# A nanobody against a cyclophilin TM1367-like domain

The binder covers a patch of strands and adjoining loops on a cyclophilin TM1367-like domain-containing protein from Candidatus Bathyarchaeota. This surface mixes aromatic and aliphatic side chains with charged ones, and all three complementarity-determining regions (CDRs) of the nanobody reach it.

Target: MAEGEFVRFLAPRSIDAIIRKLPVEGRAALYKEEVYFEIPVRLGKEKAKSTLEEGTIAFWPMGSALCIFFGKSQPYSPVNILGKITKNLKIFKKVKSGDTIKVELIS

Starting nanobody: QVQLQESGGGLVQPGGSLRLSCAASGFTFGPLPMRWYRQAPGEEREFVAFITGYGVVINYADSVKGRFTISRDNGKNTLYLQMNSLKPEDTAVYFCVAFGLFLPESWGQGTQVTVSS

In silico complex, binder last:
């Protein structure tokens, strides 16, 4: 189990919309050092970037997916930066395509 | 590299139905989100429908809501567009488009739909 933080001022509209839908779950898609899974949220670009640091949590508008970057990455499609994984980032190295990922608020 | 081929277009009378197919091939990192666009002569390409890789989100342009249905069969790597209650203003070349987070967007060559009395 990993933990992360949203930083609202990075993408306030995206974060508010996503929080309203939690808990969510989806099937993992894996590419190199990135995991993403679809969520039932429709959002446009919001301060979107294409160069990401390790540990970044982002939303991919074109695929309606939450993304976890556990390595440095340059996606072709820009993503809304939401925050960072703060605990147990390395667990994402064990995720396989098709695995179920569930995201819920803690406290 | 993703390769896309549309089929199923043709000439149909107003009120008729057509089912478009888009066959996809290439490397996969999971099912790709897919869209249908259309382009009438002298017009810009117009969004028609969207489906995520596992179908969690589906969205339609207002002009086709209730008449068109997007679907996919991931086992066959095929995207579909069921078009019912067709109108002359639906006349266009229809394109399927695949989007990857880590792949450039890929467009098919299009299939012509003509709705005419």
């Amino acid at each position: 189990m990993a933990e992360g933080e949203f930083v609202r001022f990075l993408a306030p509209r995206s974060i508010d919309a996503i929080i309203r839908k939690l808990p969510v779950e989806g099937r993992a898609a894996l590419y190199k050092e990135e995991v993403y899974f679809e969520i039932p949220v429709r959002l446009g670009k919001e301060k979107a970037k294409s160069t990401l640091e390790e540990g970044t949590i982002a939303f991919w508008p074109m695929g309606s997916a939450l993304c976890i970057f556990f390595g440095k990455s340059q996606p072709y499609s820009p993503v809304n930066i939401l925050g960072k994984i703060t605990k147990n980032l390395k667990i994402f190295k064990k995720v396989k395509s098709g695995d179920t990922i569930k995201v819920e608020l803690i406290s | 590299q993703v390769q896309l081929q549309e089929s199923g277009g043709g000439l149909v009378q107003p009120g008729g139905s057509l089912r478009l197919s888009c066959a996809a091939s290439g490397f996969t990192f999971g099912p790709l989100p897919m869209r249908w666009y259309r382009q009438a002569p002298g017009e810009e390409r117009e969004f028609v429908a969207f489906i995520t890789g596992y179908g969690v989100v589906i969205n339609y342009a207002d002009s086709v809501k209730g008449r068109f249905t997007i679907s996919r069969d991931n086992g066959k790597n095929t995207l579909y567009l069921q078009m019912n209650s067709l109108k002359p203003e639906d006349t266009a070349v229809y394109f399927c488009v695949a989007f990857g987070l880590f792949l450039p967007e890929s467009w098919g060559q299009g299939t012509q739909v003509t709705v005419s009395s």

All structures and binding effects here come from computation rather than experiment. Numbering is sequential along each chain, not by an antibody scheme. Each variant makes one or two swaps in the running best, initially the starting nanobody.

## The CDR2 and CDR3 contacts

V57N and L103E come together. Binder Val57 rests against target Arg42 and Ser64, while binder Leu103 only grazes target Tyr76. The pair likely leaves complex formation unaffected and is not kept. Asn57 hydrogen-bonds to target Ser64 and the Ile39 backbone, perhaps just offsetting lost packing, and Glu103 stays peripheral.

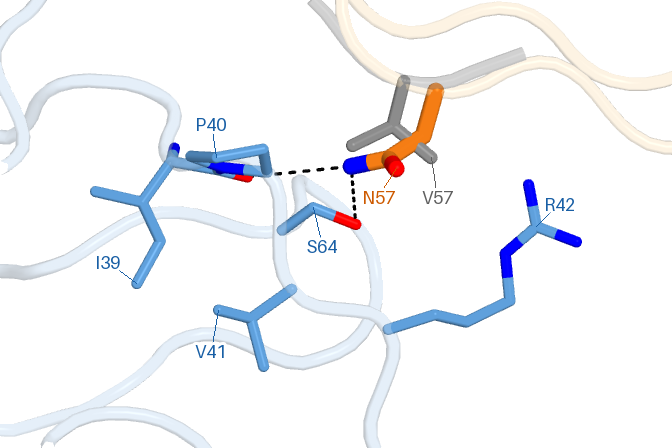
V57N near target Ile39, Arg42 and Ser64, with the old side chain gray, the new one orange and target residues blue. These views use one predicted model apiece and draw its polar contacts as dashes; the discussion ignores those that don't recur across predictions.

V56A shortens a CDR2 side chain that lies against target Glu38, Ile39 and Pro40. The interface is predicted to become weaker. Alanine keeps the backbone hydrogen bond to Glu38 but no longer reaches Ile39 or Pro40, so that nonpolar contact probably matters.

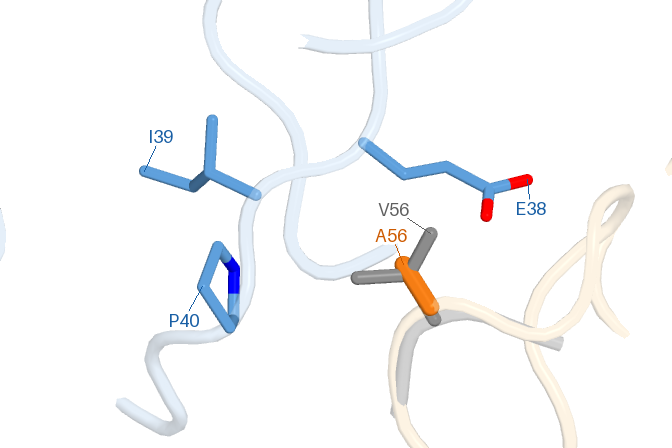
V56A beside target Glu38, Ile39 and Pro40.

F99S and L103P alter CDR3, where Phe99 contacts target Met62 and Leu103 brushes target Tyr76. Predicted affinity is compromised. The variant finds no reliable binding pose; either the missing aromatic ring or a proline-constrained loop could be responsible.

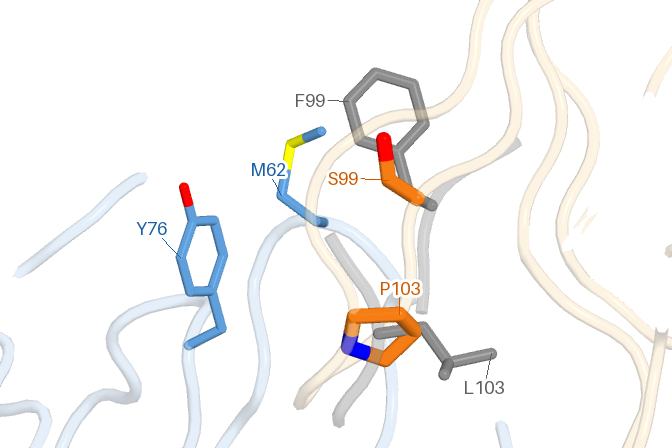
F99S and L103P with target Met62 and Tyr76.

G100L adds a side chain to a CDR3 glycine that scarcely meets target Trp60 and Ser77. From what the model says, it likely enhances binding greatly, and it joins the running best. Leucine makes equally marginal contacts, so these do not explain the gain. Replacing a flexible glycine may steady the loop.

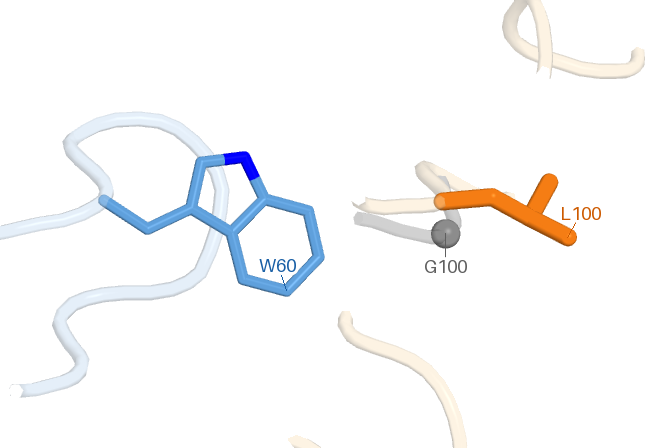
G100L near target Trp60.

## CDR1 and CDR3 at the target's aromatic residues

F29D replaces a CDR1 ring that lies against target Tyr31. Think of it as a predicted downgrade. Aspartate contacts target Leu30 instead, and binder Arg35 loses a hydrogen bond to the target Met62 backbone. A small charged group is probably a poor substitute for ring-to-ring packing.

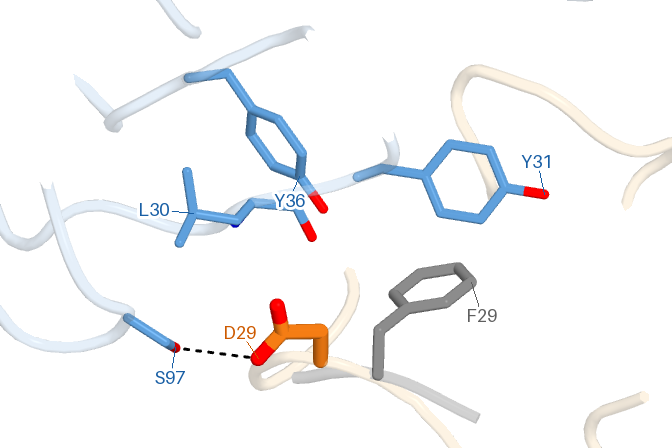
F29D among target Leu30, Tyr31, Tyr36 and Ser97.

P33D and P104R replace two binder prolines, the first touching target Trp60, Met62 and Gly63, the second target Tyr76. The pair likely disfavors complex formation strongly. No dependable pose emerges. Both swaps put charge at largely nonpolar contacts and loosen the backbone, and their effects cannot be separated.

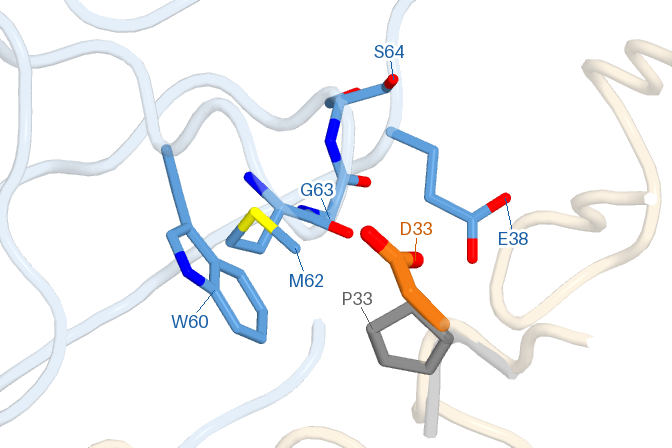
P33D, laid onto the earlier design's pose, near target Trp60, Met62 and Gly63.

F99I and L101I both fall in CDR3. Phe99 touches target Met62, while Leu101 nestles among target Glu34, Tyr36, Trp60 and Pro75 and forms backbone hydrogen bonds with Tyr76 and Ser77. The modelled interface becomes weaker. Ile99 adds contact with Trp60, but Ile101, though keeping the backbone bonds, loses Glu34 and Tyr36. Branching close to the backbone may fit this pocket poorly, although neither swap is isolated.

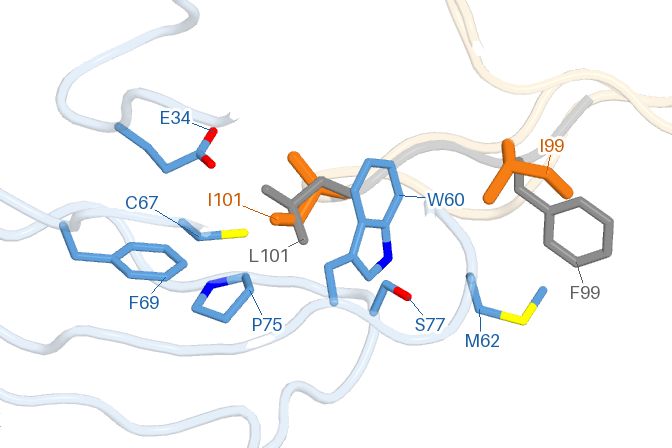
L101I and F99I with target Glu34, Trp60, Met62 and Pro75.

F102L changes a CDR3 residue that leans on target Tyr31. Predicted affinity is improved, and the swap is carried forward. Leucine retains Tyr31 and adds target Lys32, Glu34 and Ser73. Binder Leu101 also trades target Tyr36 for Cys67 and Phe69, suggesting that a smaller neighbor lets the loop seat more snugly.

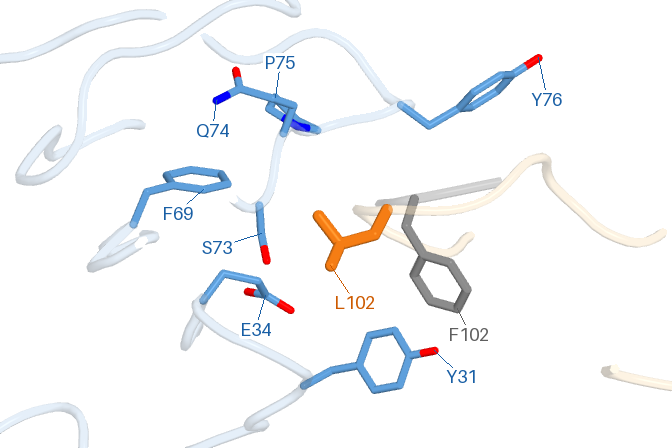
F102L near target Tyr31, Glu34 and Ser73.

## CDR1 and its partner loops

P31L and T52L affect CDR1 and CDR2. Binder Pro31 hardly reaches target Tyr36, and binder Thr52 hydrogen-bonds to target Glu38. The model suggests that the pair sharply diminishes binding. Leu31 gains contact with target Ala29 and a backbone hydrogen bond to Tyr36, but Leu52 cannot hydrogen-bond to the carboxylate, and binder Val56 loses packing against Glu38 and Ile39. Disruption around Glu38 is a plausible cause, though the lost proline may contribute.

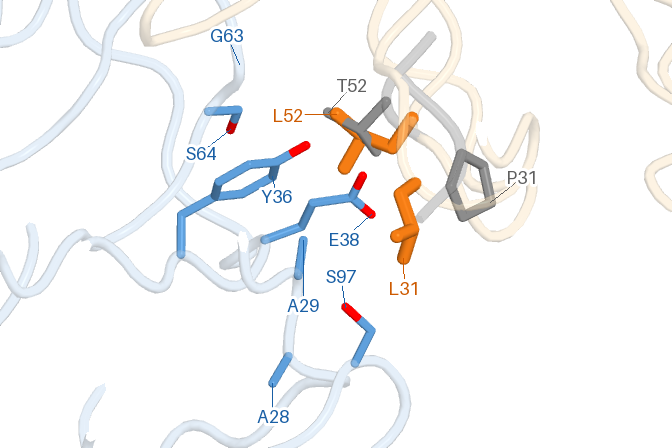
T52L and P31L with target Ala29, Tyr36 and Glu38.

P33E and R35F lie close together. Binder Pro33 sits on target Trp60 and Gly63, and binder Arg35 packs against target Met62 and hydrogen-bonds to its backbone. This is a large predicted downgrade, with no credible pose. As with aspartate, an acid at position 33 may be unwelcome beside Trp60, but phenylalanine also removes the hydrogen-bond donor at position 35.

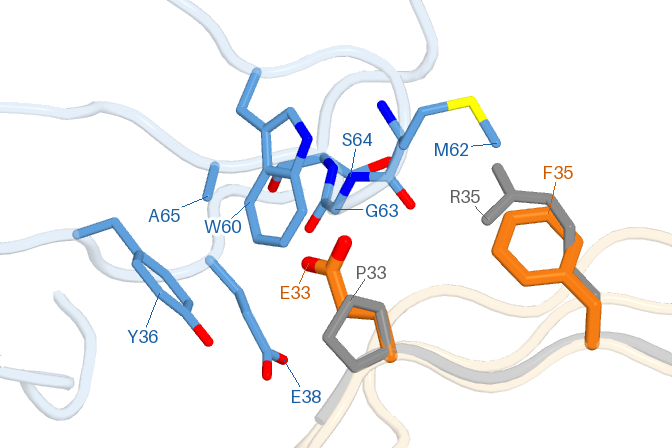
P33E and R35F, laid onto the earlier design's pose, near target Trp60, Met62 and Gly63.

F29D returns, paired with L102H. Both original residues touch target Tyr31, and Leu102 also meets target Lys32, Glu34 and Ser73. The combination likely disfavors complex formation strongly. Asp29 again contacts target Leu30, His102 touches only target Tyr31 and Pro75, and binder Leu101 loses target Glu34, Cys67 and Phe69. A ring at position 102 may again hinder the seating of CDR3.

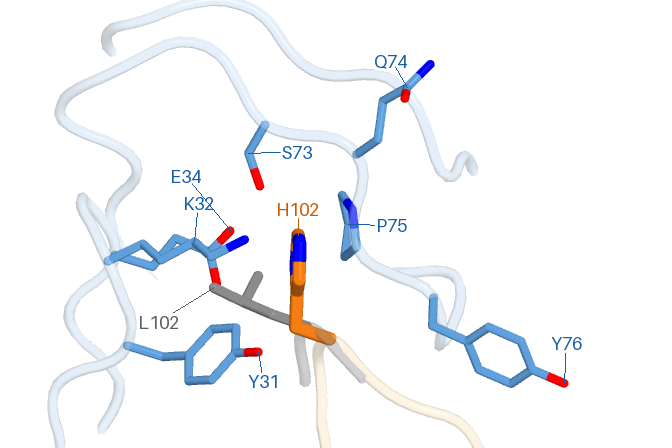
L102H near target Tyr31, Lys32, Glu34 and Pro75.

F29D is then applied alone, with Leu102 in place and Phe29 still resting on target Tyr31. The interface is expected to weaken. Aspartate touches target Leu30 and makes a backbone hydrogen bond to target Ser97, apparently too little to replace the ring. The loss is milder than with L102H, which implies that histidine carries its own cost.

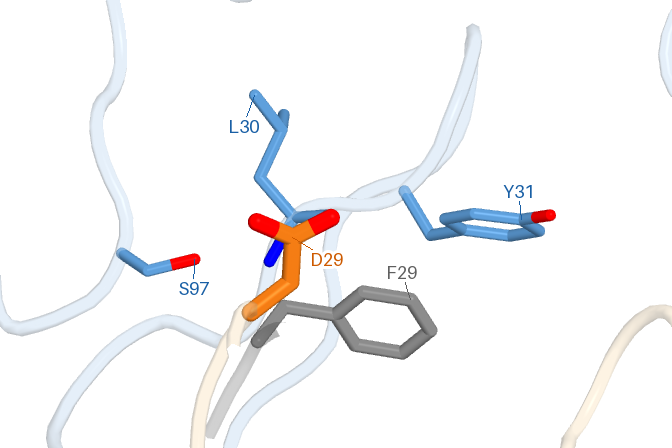
F29D beside target Leu30, Tyr31 and Ser97.

G30H and N59D act on separate loops. Gly30 in CDR1 has no consistent target contact, while Asn59 in CDR2 lies against target Arg42. Predicted affinity is improved, and both swaps enter the running best. His30 packs against target Ala29, Leu30 and Tyr36, and Asp59 forms a salt bridge with Arg42. Binder Phe27 also reaches target Tyr31, and binder Phe50 reaches Arg42, although binder Arg35 now lies near that like charge. Added packing and charge pairing could each account for the gain.

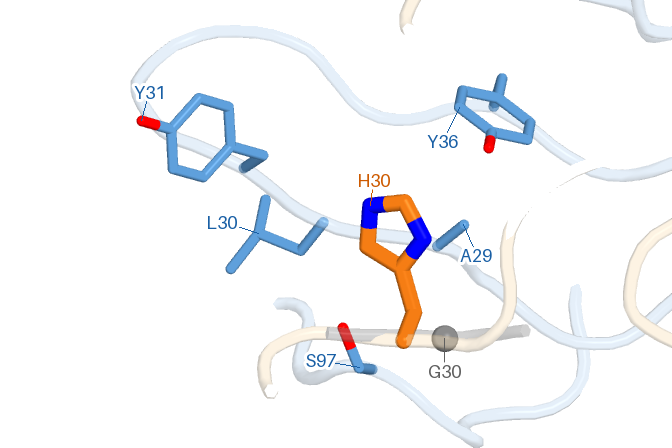
G30H against target Ala29, Leu30 and Tyr36.

## The CDR3 pocket and the surrounding rim

L101F enlarges the binder residue enclosed by target Glu34, Tyr36, Trp60, Cys67, Phe69 and Pro75. According to the model, it likely diminishes binding. Phenylalanine keeps these contacts and reaches target Val79, but loses the backbone hydrogen bond to target Ser77. The extra bulk probably shifts the loop out of register.

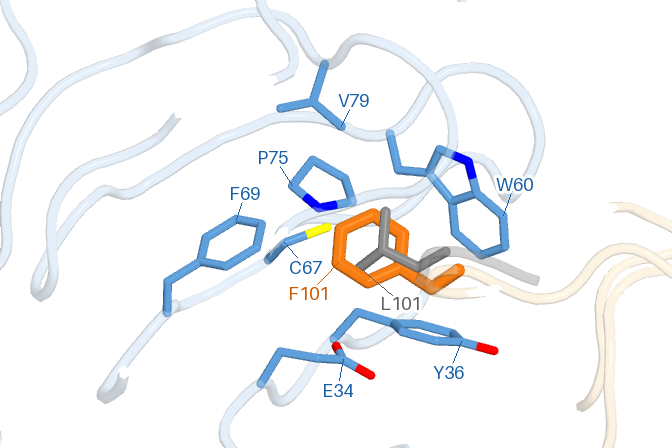
L101F among target Tyr36, Trp60, Phe69 and Val79.

F27L and L102E change binder residues that both touch target Tyr31, with Leu102 also against target Lys32, Glu34 and Ser73. Think of the pair as a severe predicted downgrade. No convincing pose is found. Glu102 might be repelled by Glu34, but the lost ring at position 27 could also matter.

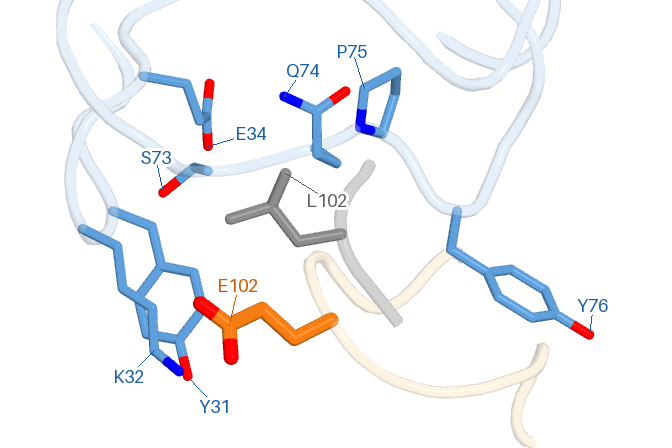
L102E, laid onto the earlier design's pose, near target Tyr31, Lys32 and Glu34.

Y54E replaces a CDR2 tyrosine that packs against target Arg27 and Glu38 and hydrogen-bonds to Glu38 through its backbone. The swap likely disfavors complex formation strongly. The backbone bond survives, but contact with Arg27 disappears and no salt bridge replaces it. Losing the ring while placing an acid beside Glu38 probably explains the drop.

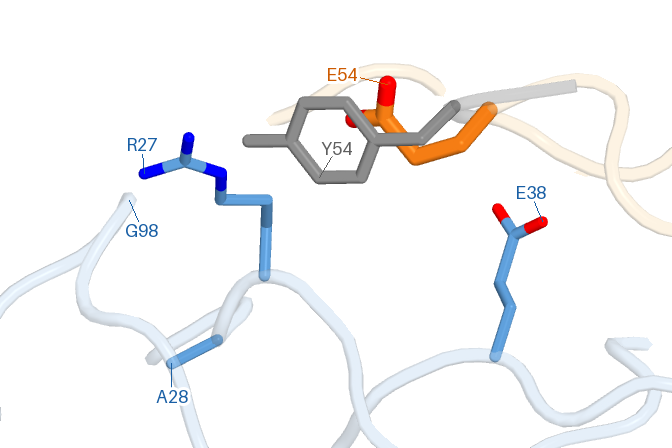
Y54E near target Arg27 and Glu38.

F50Y adds a hydroxyl to a CDR2 ring touching target Arg42 and Gly63. The modelled interface becomes neither stronger nor weaker, and Phe50 stays. Tyrosine hydrogen-bonds to target Ser64 and the Met62 backbone, which may only repay the cost of stripping water from these groups.

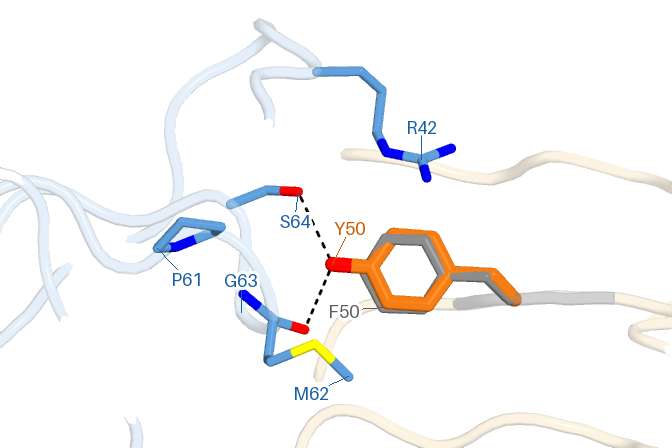
F50Y with target Arg42, Met62 and Ser64.

P104F exchanges the CDR3 proline that rests on target Tyr76. Predicted affinity is badly compromised. Phenylalanine still touches Tyr76, but binder Leu101 loses its backbone hydrogen bond to target Ser77. Proline probably holds the loop in shape, consistent with the earlier variant containing P104R.

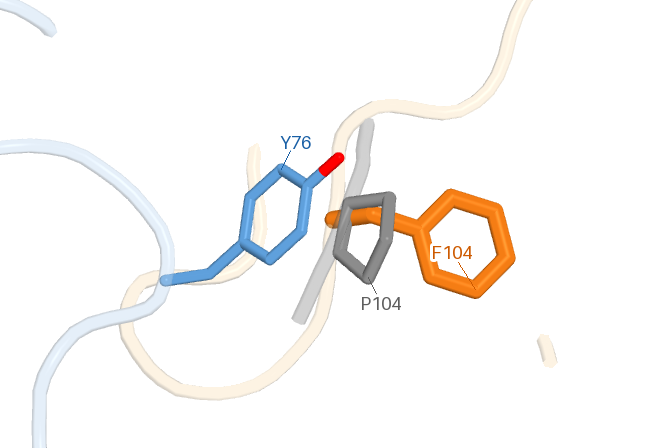
P104F beside target Tyr76.

## The assembled interface

The best design overall carries G30H, N59D, G100L and F102L. It is predicted to bind far better than the starting nanobody, with a confidently modelled interface.

Final nanobody: QVQLQESGGGLVQPGGSLRLSCAASGFTFHPLPMRWYRQAPGEEREFVAFITGYGVVIDYADSVKGRFTISRDNGKNTLYLQMNSLKPEDTAVYFCVAFLLLLPESWGQGTQVTVSS

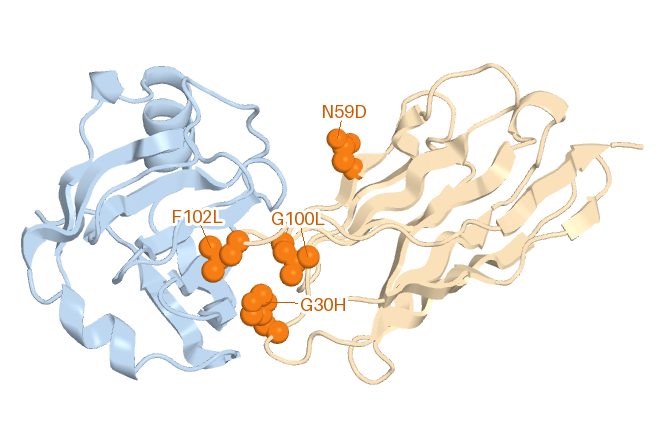
The whole final complex, with the target pale blue, the binder pale orange and side chains that differ from the start as orange spheres.

The predictions favor a compact, nonpolar CDR3. Binder Leu101 fills the pocket around target Trp60 and Phe69 while pairing its backbone with target Tyr76 and Ser77. Leucine also suits positions 100 and 102, and proline position 104.

In CDR1, the models favor an aromatic ring at position 29 against target Tyr31. In CDR2, they favor valine over alanine at 56 and tyrosine at 54 beside target Arg27. Evidence for binder His30, for Asp59 opposite target Arg42, for the Thr52 hydroxyl at target Glu38, and for keeping Pro33, Arg35 and Phe99 comes only from paired swaps.

The predictions argue against acids at binder positions 29 and 54, probably also at 33 and 102, and against extra bulk at 101. New hydrogen bonds at positions 50 and 57 bring no evident gain, and added contacts appear to help little when they disturb the backbone pairing of CDR3.